Student: The target is ADP-ribose pyrophosphatase from Pseudomonadota: MTTERFPDRPIAATIAVVIRAGRVLLVRRANPPDAGRWGFPGGKIERGETLHQAALRELKEETGVNATALRTFTAVDAFDYAGDGRLRRQFVLIAVLCRWLGGEPVAGDDALEARWIDLETLAGANLALSMDVAGVAAQAAEILAEAQS

The starting binder is: SAEEKLAEYQEKIRAKAAEYGFTEANTQKVLDAAREEYDNNKARDPKAILKMLKKAFKAQYLTILYDNPDDYGFDFDDYDDFDYSDFDDIDFDD

Structure prediction before any mutation:
């Protein structure tokens, strides 16, 4: 029998939140957990990376979009349970607000799709979402609106 | 025809699933994913269809390993080691 199948510690990861012209950049996940569901570009923080570096690296890898990191603004718990209720993986997702600098999204090898999704319709969208995308995007939009005043 | 090419692709999926030791239920999951992605993408050019089908197969393959780690020796840190070579000779052109 195998011994250790899932990590016994929470995994630190980042998500990159890019808002442009009333739209947020989302990807359709290619990797478990939640392959096929939509969420923010993101992934595990690698050794030696800052939060901003990790967010921008994953953003570029998954979407090809160029951006600069503005600030870390929230953290989200993500729990992945097996069908029998056993906790498989636990993530701490650090949300990094990013400003678009260029490039239209093209899904990289690690994402099935990449698209701009309207903020106005996000909560009611016919998209299978992997987390509270609408809530995190709303926080990001509020931060951007306050900075413009 | 494009349907005949999908059937050929699904035949390669069955061979690969047998090689991996997938149950019939898990084999059906990868076959269903191929049909779904084909139906969603069949208006695109033929090279785009095959690329999407290969991504969909990898995604479902990894999900099966993730859901069944005792059966297949899943590596949580290395999602990039997938061999597409058996699929490269399928051409969805007319």
């Amino acid at each position: 029998m195998t011994t250790e199948r899932f990590p016994d510690r929470p995994i630190a990861a980042t998500i990159a939140v890019v808002i442009r012209a009333g739209r947020v950049l989302l990807v359709r996940r290619a990797n478990p957990p939640d392959a096929g569901r939509w969420g923010f570009p993101g992934g595990k923080i690698e050794r030696g990376e800052t939060l901003h570096q990790a967010a921008l690296r994953e953003l570029k890898e998954e979407t090809g979009v160029n951006a600069t990191a503005l600030r870390t603004f929230t953290a989200v718990d993500a729990f992945d349970y097996a069908g029998d209720g056993r906790l498989r993986r636990q993530f701490v997702l650090i949300a990094v607000l990013c400003r678009w600098l260029g490039g239209e999204p093209v899904a990289g090898d690690d994402a099935l799709e990449a698209r701009w999704i309207d903020l106005e319709t996000l909560a009611g969208a016919n998209l299978a979402l992997s987390m509270d995308v609408a809530g995190v995007a709303a926080q990001a939009a509020e931060i951007l609106a306050e900075a413009q005043s | 025809s494009a349907e005949e090419k999908l059937a050929e692709y699904q035949e390669k999926i069955r061979a690969k699933a047998a090689e991996y030791g997938f149950t019939e239920a898990n084999t059906q999951k990868v076959l269903d994913a191929a049909r779904e992605e084909y139906d969603n993408n069949k208006a695109r050019d033929p090279k785009a269809i095959l690329k999407m089908l290969k991504k969909a197969f990898k995604a479902q393959y990894l999900t099966i390993l993730y859901d069944n780690p005792d059966d297949y020796g899943f590596d949580f840190d290395d999602y990039d080691d997938f061999d597409y070579s058996d699929f490269d000779d399928i051409d969805f052109d007319d």

Tutor: All structures and binding effects here are computed estimates that only experiments could confirm.

Student: Are Tyr66Glu, Asp70Glu and Asp77Tyr worth making in the binder?

Tutor: Probably not; binding is predicted to fall. Tyr66, on helix 3, lies against the target's Phe6, Pro32, Pro33, Arg88 and Arg89 and hydrogen-bonds to its Asp80. In the following loop, Asp70 pairs with target Arg5, and Asp77 grazes target Lys44. The mutant has no reliable placement, so its contacts are unknown, but trading a ring for a negative charge beside the target's Asp80 looks costly. The starting design remains the reference.

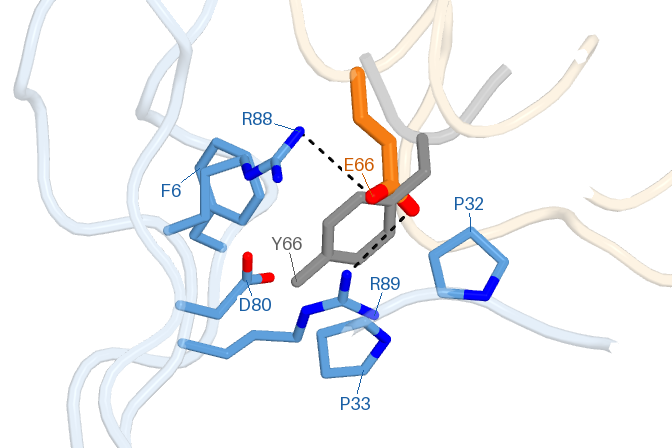
Tyr66Glu near target Phe6, Pro32, Pro33, Asp80, Arg88 and Arg89, with the old side chain gray, the new one orange and target residues blue. Here and below, any dashes link polar atoms that lie close in one sampled model; the description keeps to bonds found in a majority of the models.

Student: How does a mutant with Ala33Val and Met52Leu compare with the reference?

Tutor: It probably outperforms it. On helix 2, Ala33 has no lasting contact, whereas valine reaches target Arg28. On helix 3, Met52 only brushes target Leu112, whereas leucine nestles against Leu112 and Glu113. Both branched side chains plausibly improve the fit, though their shares can't be separated.

The binder also shifts: its Glu36 pairs with target Arg28, its Asp80 gains a backbone hydrogen bond with target Lys44, and its Tyr84 meets target Asn31. This becomes the reference.

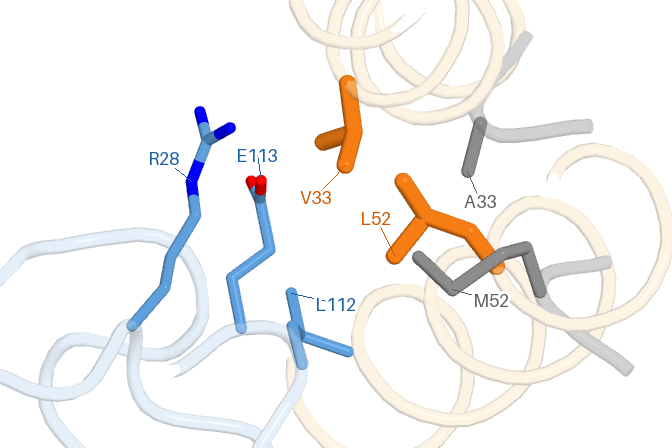
Met52Leu and Ala33Val with target Arg28, Leu112 and Glu113.

Student: Do Glu37Lys and Asp81Arg disrupt association?

Tutor: Yes, severely, according to the prediction. Glu37, on helix 2, now forms a salt bridge with target Arg115, despite the like-charged Glu113 nearby. Loop residue Asp81 just reaches target Lys44. Both changes put positive charges near positive partners, which may explain why no convincing complex emerges.

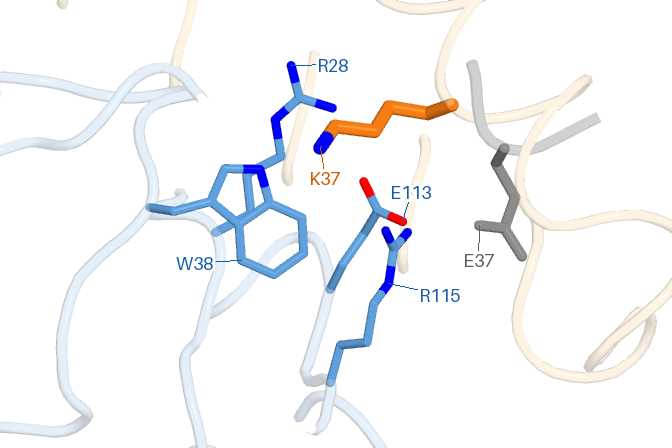
Glu37Lys overlaid on the reference pose, with target Arg28, Trp38, Glu113 and Arg115.

Student: Would Lys51Arg, Gln60Glu and Asp81Asn tighten or loosen the grip?

Tutor: Loosen it greatly, in the model, leaving the binder's position uncertain. Lys51 and Gln60, on helix 3, have no persistent target contacts, and Asp81 only skims target Lys44. Losing its charge could matter, but these contacts hardly explain so large a drop.

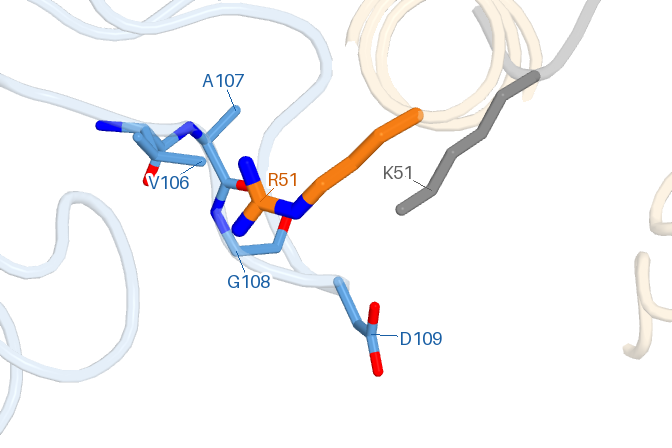
Lys51Arg overlaid on the reference pose, near target Val106, Ala107, Gly108 and Asp109.

Student: Is Tyr79Phe with Tyr84Phe an upgrade?

Tutor: No, a major predicted downgrade, with no dependable docking. In the binder's loop, Tyr79 rests against the target's Phe6, Pro7, Arg88 and Arg89. Tyr84 lies on target Asn31 and Pro32, hydrogen-bonding to the Pro32 backbone. Phenylalanine keeps each ring but drops its hydroxyl, so at least one hydroxyl seems important.

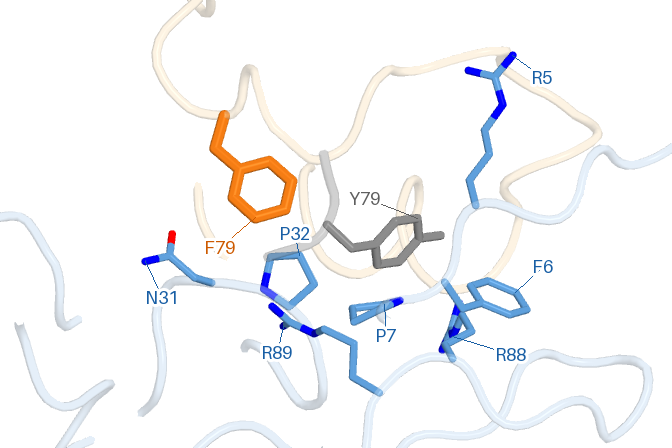
Tyr79Phe overlaid on the reference pose, among target Arg5, Phe6, Pro7, Asn31, Pro32, Arg88 and Arg89.

Student: True or false: Leu52Phe with Tyr66Phe would outperform the reference.

Tutor: False; it is expected to underperform badly, and finds no clear binding position. Tyr66 hydrogen-bonds to the target's Asp80 and Arg89, which phenylalanine's side chain cannot do. A rigid ring at binder position 52 may also fit target Leu112 and Glu113 less well than leucine. Either could be responsible.

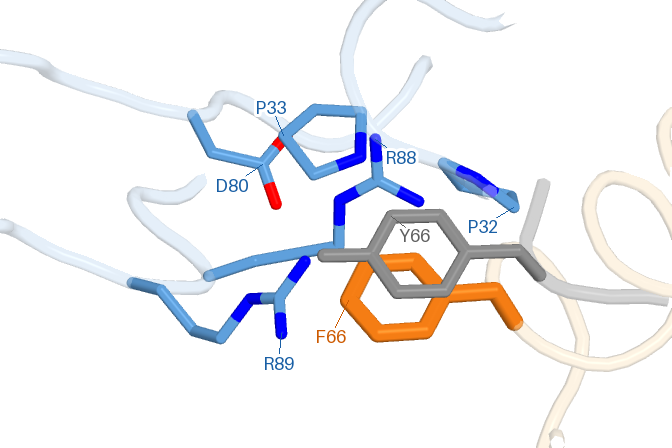
Tyr66Phe with target Pro32, Pro33, Asp80, Arg88 and Arg89.

Student: What about Ala59Thr and Tyr84Trp? Worth it?

Tutor: Probably not; a steep fall in binding is predicted. Ala59, on helix 3, sits against target Ala30 and Leu112, where threonine adds bulk and polarity. Tryptophan enlarges binder position 84 and removes the hydroxyl suited to the target's Pro32 backbone. Crowding is plausible, but the modelled complex is too uncertain to show it.

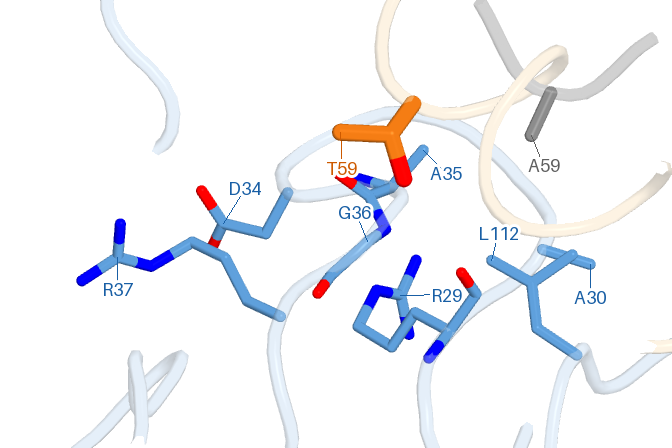
Ala59Thr overlaid on the reference pose, near target Arg29, Ala30, Ala35 and Leu112.

Student: How do Glu37Ala and Tyr84Phe measure up?

Tutor: They probably underperform the reference by far, with no settled pose. Alanine gives up the salt bridge to target Arg115, and phenylalanine the hydrogen bond to target Pro32. Both mutants containing Tyr84Phe fare poorly, which points toward that hydroxyl without isolating it.

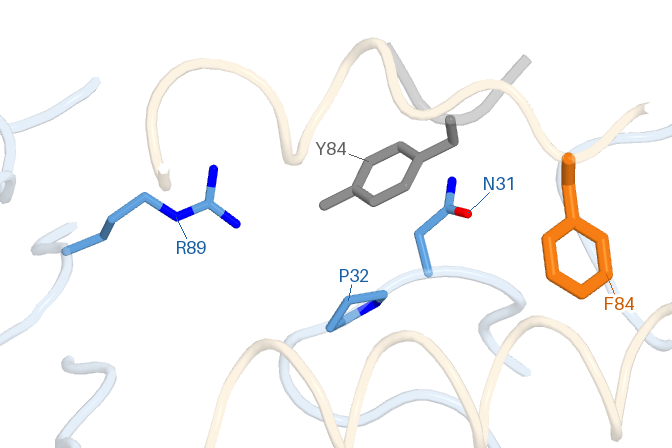
Tyr84Phe overlaid on the reference pose, with target Asn31, Pro32 and Arg89.

Student: Do Lys51Arg, Gln60Glu and Asp86Glu disrupt association?

Tutor: No, association is predicted to be strongly promoted. None of these positions, including 86 in the loop, contacts the target steadily before or after. Elsewhere, binder Asp78 gains contact with target Arg5 and Pro7, and binder Asp80 with Pro7. The loop may settle better, though the contacts don't say why. This becomes the reference.

The earlier mutant with Lys51Arg and Gln60Glu differs only in carrying Asp81Asn instead of Asp86Glu. So keeping Asp81, gaining Glu86, or both appears to matter.

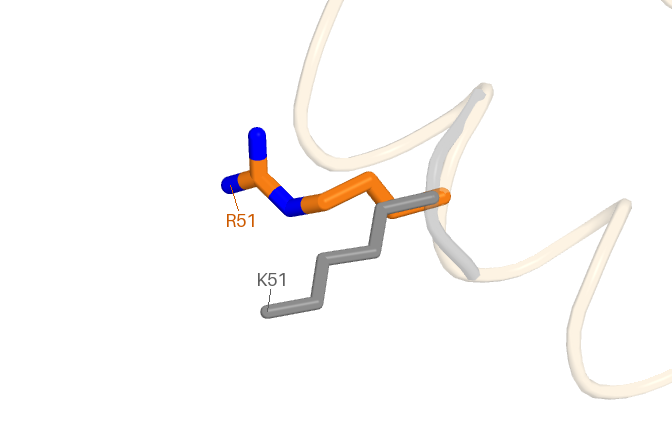
Lys51Arg, with no target residue close enough to be drawn.

Student: Would Val33Asp, Tyr79Trp and Asp80Glu tighten or loosen the grip?

Tutor: Loosen it sharply, the model suggests, with no trustworthy placement. Aspartate might suit target Arg28 by charge, but replaces Val33's nonpolar contact there. Tyr79 is surrounded by target Arg5, Phe6, Pro7, Arg88 and Arg89, with a backbone-to-backbone hydrogen bond to Arg5. Binder Asp80 touches target Pro7 and Ile11 and forms a salt bridge with Arg89. Larger side chains may not fit this loop's close surroundings.

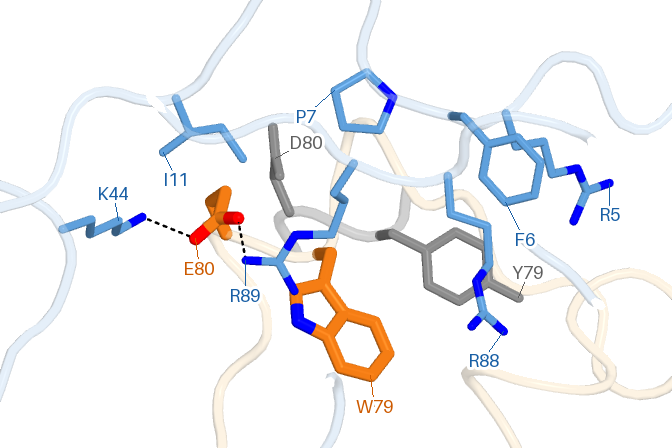
Tyr79Trp and Asp80Glu among target Arg5, Phe6, Pro7, Ile11, Lys44, Arg88 and Arg89.

Student: Are Val33Asn, Tyr66Val and Asp77Ser an upgrade?

Tutor: No, the prediction is a large downgrade and an unresolved complex. Valine has neither Tyr66's reach across target Pro32 and Pro33 nor its hydrogen bonds, making it my main suspect. Asparagine also turns the contact with target Arg28 polar, while Asp77 has only glancing contact with target Glu4 and Arg5 to lose.

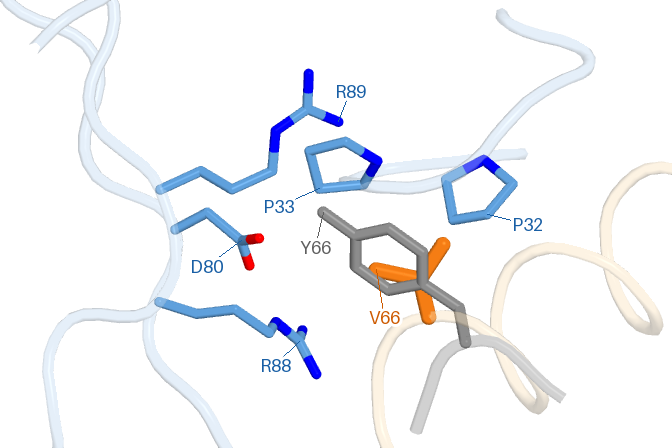
Tyr66Val overlaid on the reference pose, with target Pro32, Pro33, Asp80, Arg88 and Arg89.

Student: True or false: Ala59Phe with Phe76Asp would bind better than the reference.

Tutor: False; predicted binding is far weaker, and the docking is unreliable. Little Ala59 lies against target Ala30, probably leaving no room for a ring. Loop residue Phe76 leans on target Arg5 and shares a backbone hydrogen bond with it. Aspartate offers a complementary charge, but much less surface.

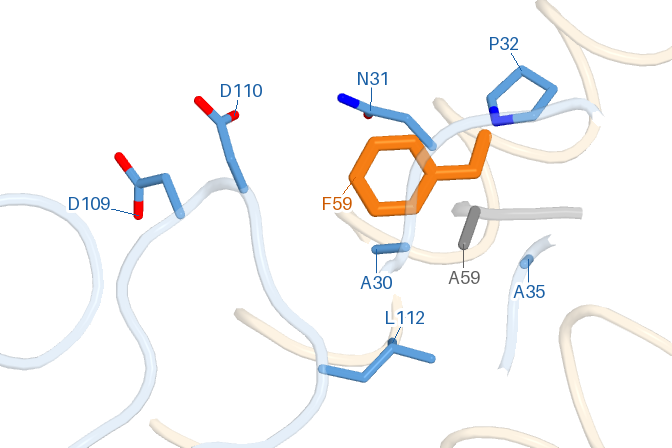
Ala59Phe near target Ala30, Asn31, Pro32, Ala35 and Leu112.

Student: Would Glu36Arg and Glu37Val be worthwhile?

Tutor: Probably not; computed binding drops heavily, with no clear pose. These helix 2 glutamates pair with target Arg28 and Arg115, respectively. Arginine would face a like charge, and valine cannot form a salt bridge. Relieving repulsion from target Glu113 apparently doesn't compensate.

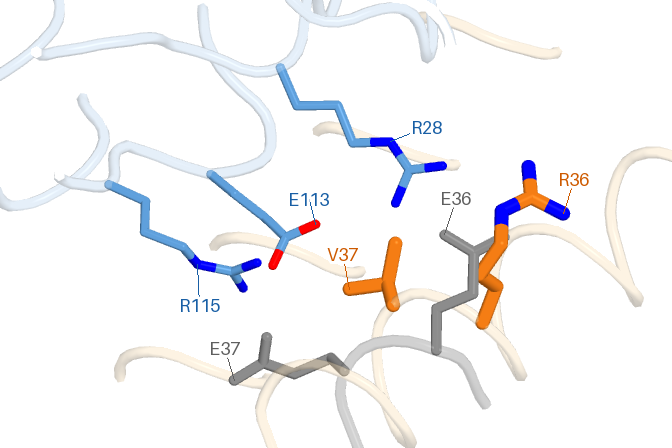
Glu36Arg and Glu37Val overlaid on the reference pose, with target Arg28, Glu113 and Arg115.

Student: Evaluate Leu62Val, Pro69Gln and Asp70Trp against the reference.

Tutor: That mutant probably does much worse, and can't be placed with confidence. Leu62, on helix 3, touches target Pro32, which the shorter valine may miss. Just past the helix, Pro69 rests on target Arg5 and Asp70 pairs with its charge. Replacing them removes both a backbone constraint and a salt bridge, so several causes are possible.

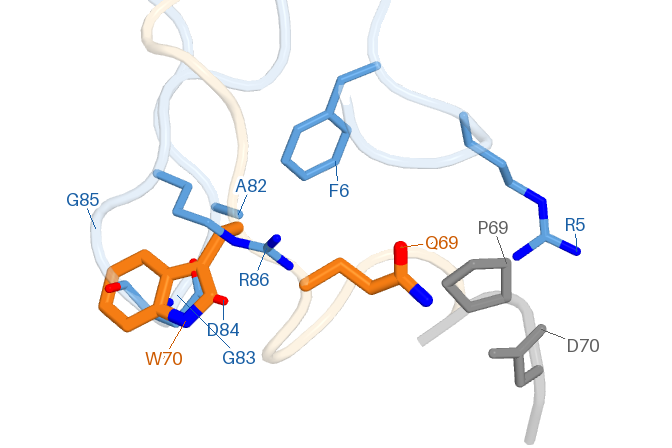
Asp70Trp and Pro69Gln overlaid on the reference pose, near target Arg5, Phe6, Asp84 and Arg86.

Student: Do Val33Ala, Leu52Gln and Phe76Pro disrupt association?

Tutor: Yes, the predicted disruption is large, leaving no well-defined complex. Alanine shortens the side chain reaching target Arg28, and glutamine puts a polar group against target Leu112. Proline removes the ring lying on target Arg5 and restricts the backbone that bonds to it. Each plausibly costs nonpolar contact.

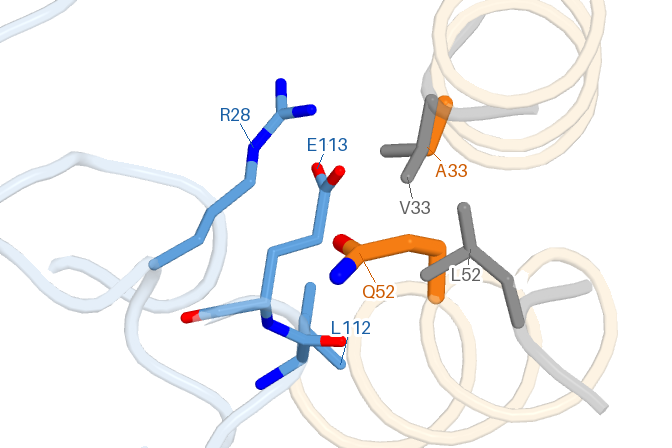
Leu52Gln and Val33Ala overlaid on the reference pose, with target Arg28, Leu112 and Glu113.

Student: Tighter or looser with Leu62Val, Tyr66Gln and Tyr79Trp?

Tutor: Much looser, by prediction, with the binding position in doubt. Leu62 and Tyr66 both cover target Pro32, and both shrink. Glutamine can hydrogen-bond, but lacks tyrosine's broad face. Tryptophan again enlarges binder position 79, beside target Phe6 and Pro7. Aromaticity or hydrogen bonding alone may be insufficient at these tyrosines, though neither is changed by itself.

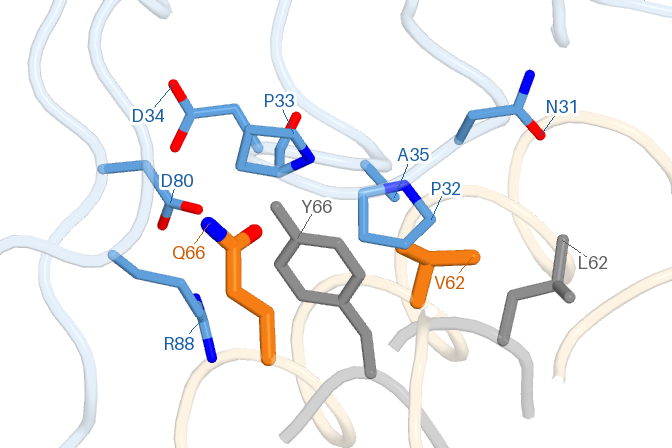
Tyr66Gln and Leu62Val overlaid on the reference pose, near target Asn31, Pro32, Pro33, Asp80 and Arg88.

Student: Is Glu36Met with Glu37Asp an upgrade?

Tutor: No, a substantial downgrade is expected, without a credible pose. Methionine lacks the charge to pair with target Arg28. Aspartate stays negative but is one carbon shorter, and may fall short of target Arg115. Whether length matters independently remains open.

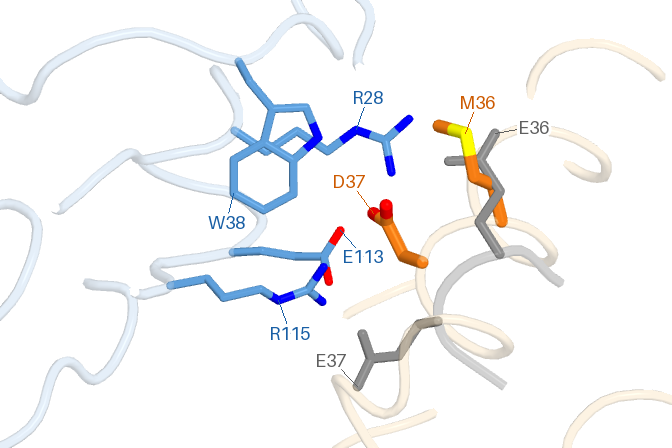
Glu37Asp and Glu36Met overlaid on the reference pose, with target Arg28, Trp38, Glu113 and Arg115.

Student: True or false: Ala59Trp, Asp77Glu and Asp80Glu would beat the reference.

Tutor: False; the mutant is predicted to trail far behind, with no secure placement. Tryptophan probably crowds target Ala30, consistent with the other enlargements of Ala59. The glutamates preserve charge but add length, which may matter little at peripheral Asp77 and more at binder Asp80, between target Pro7, Ile11 and Arg89.

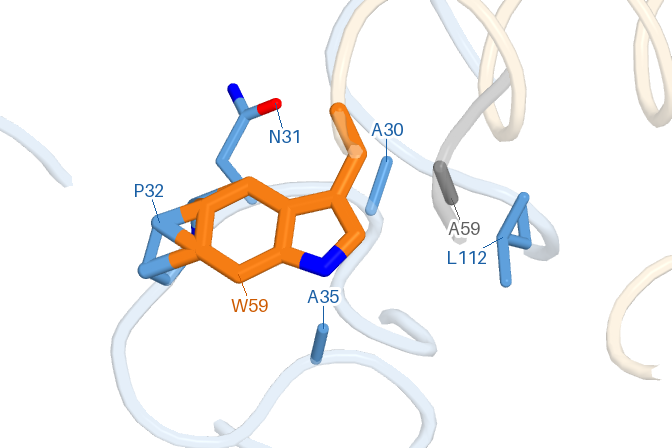
Ala59Trp near target Ala30, Asn31, Pro32, Ala35 and Leu112.

Student: Which design comes out best overall?

Tutor: The one carrying Ala33Val, Met52Leu, Lys51Arg, Gln60Glu and Asp86Glu. Its interface is confidently modelled, and its predicted binding is far better than the starting design's.

Its sequence is: SAEEKLAEYQEKIRAKAAEYGFTEANTQKVLDVAREEYDNNKARDPKAILRLLKKAFKAEYLTILYDNPDDYGFDFDDYDDFDYSEFDDIDFDD

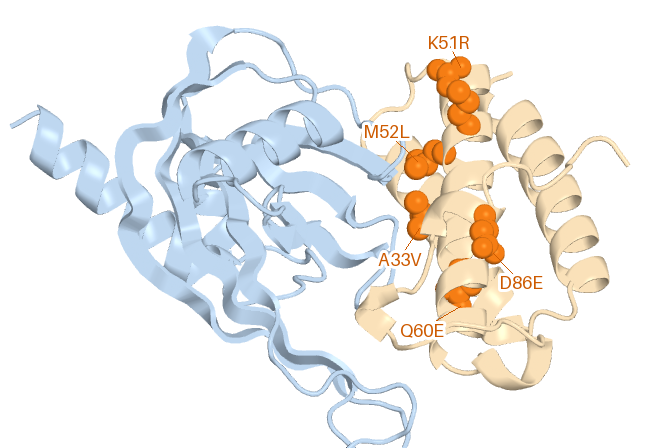
The whole final complex, with the target pale blue, the binder pale orange and side chains differing from the start as orange spheres.

Student: What does this target want from a binder?

Tutor: The predictions favor acidic side chains facing its arginines: binder Glu36 with Arg28, Glu37 with Arg115, Asp67 with Arg88, Asp70 with Arg5 and Asp80 with Arg89. They favor tyrosines at binder positions 66, 79 and 84, offering rings and hydroxyls around the target's Phe6, Pro32 and Arg89.

Nonpolar contact comes from binder Val33 on Arg28, Leu52 on Leu112, Ala59 on Ala30, Leu62 on Pro32, and Pro69 and Phe76 on Arg5. Binder Lys55, never varied, hydrogen-bonds to the target backbone at Gly108 and Ala111.

Since the changes come in groups, individual roles are inferences. Still, the predictions argue against removing or reversing the binder's negative charges at 36, 37 and 81, replacing those tyrosines, enlarging its Ala59 or Asp80, and making positions 33 and 52 polar.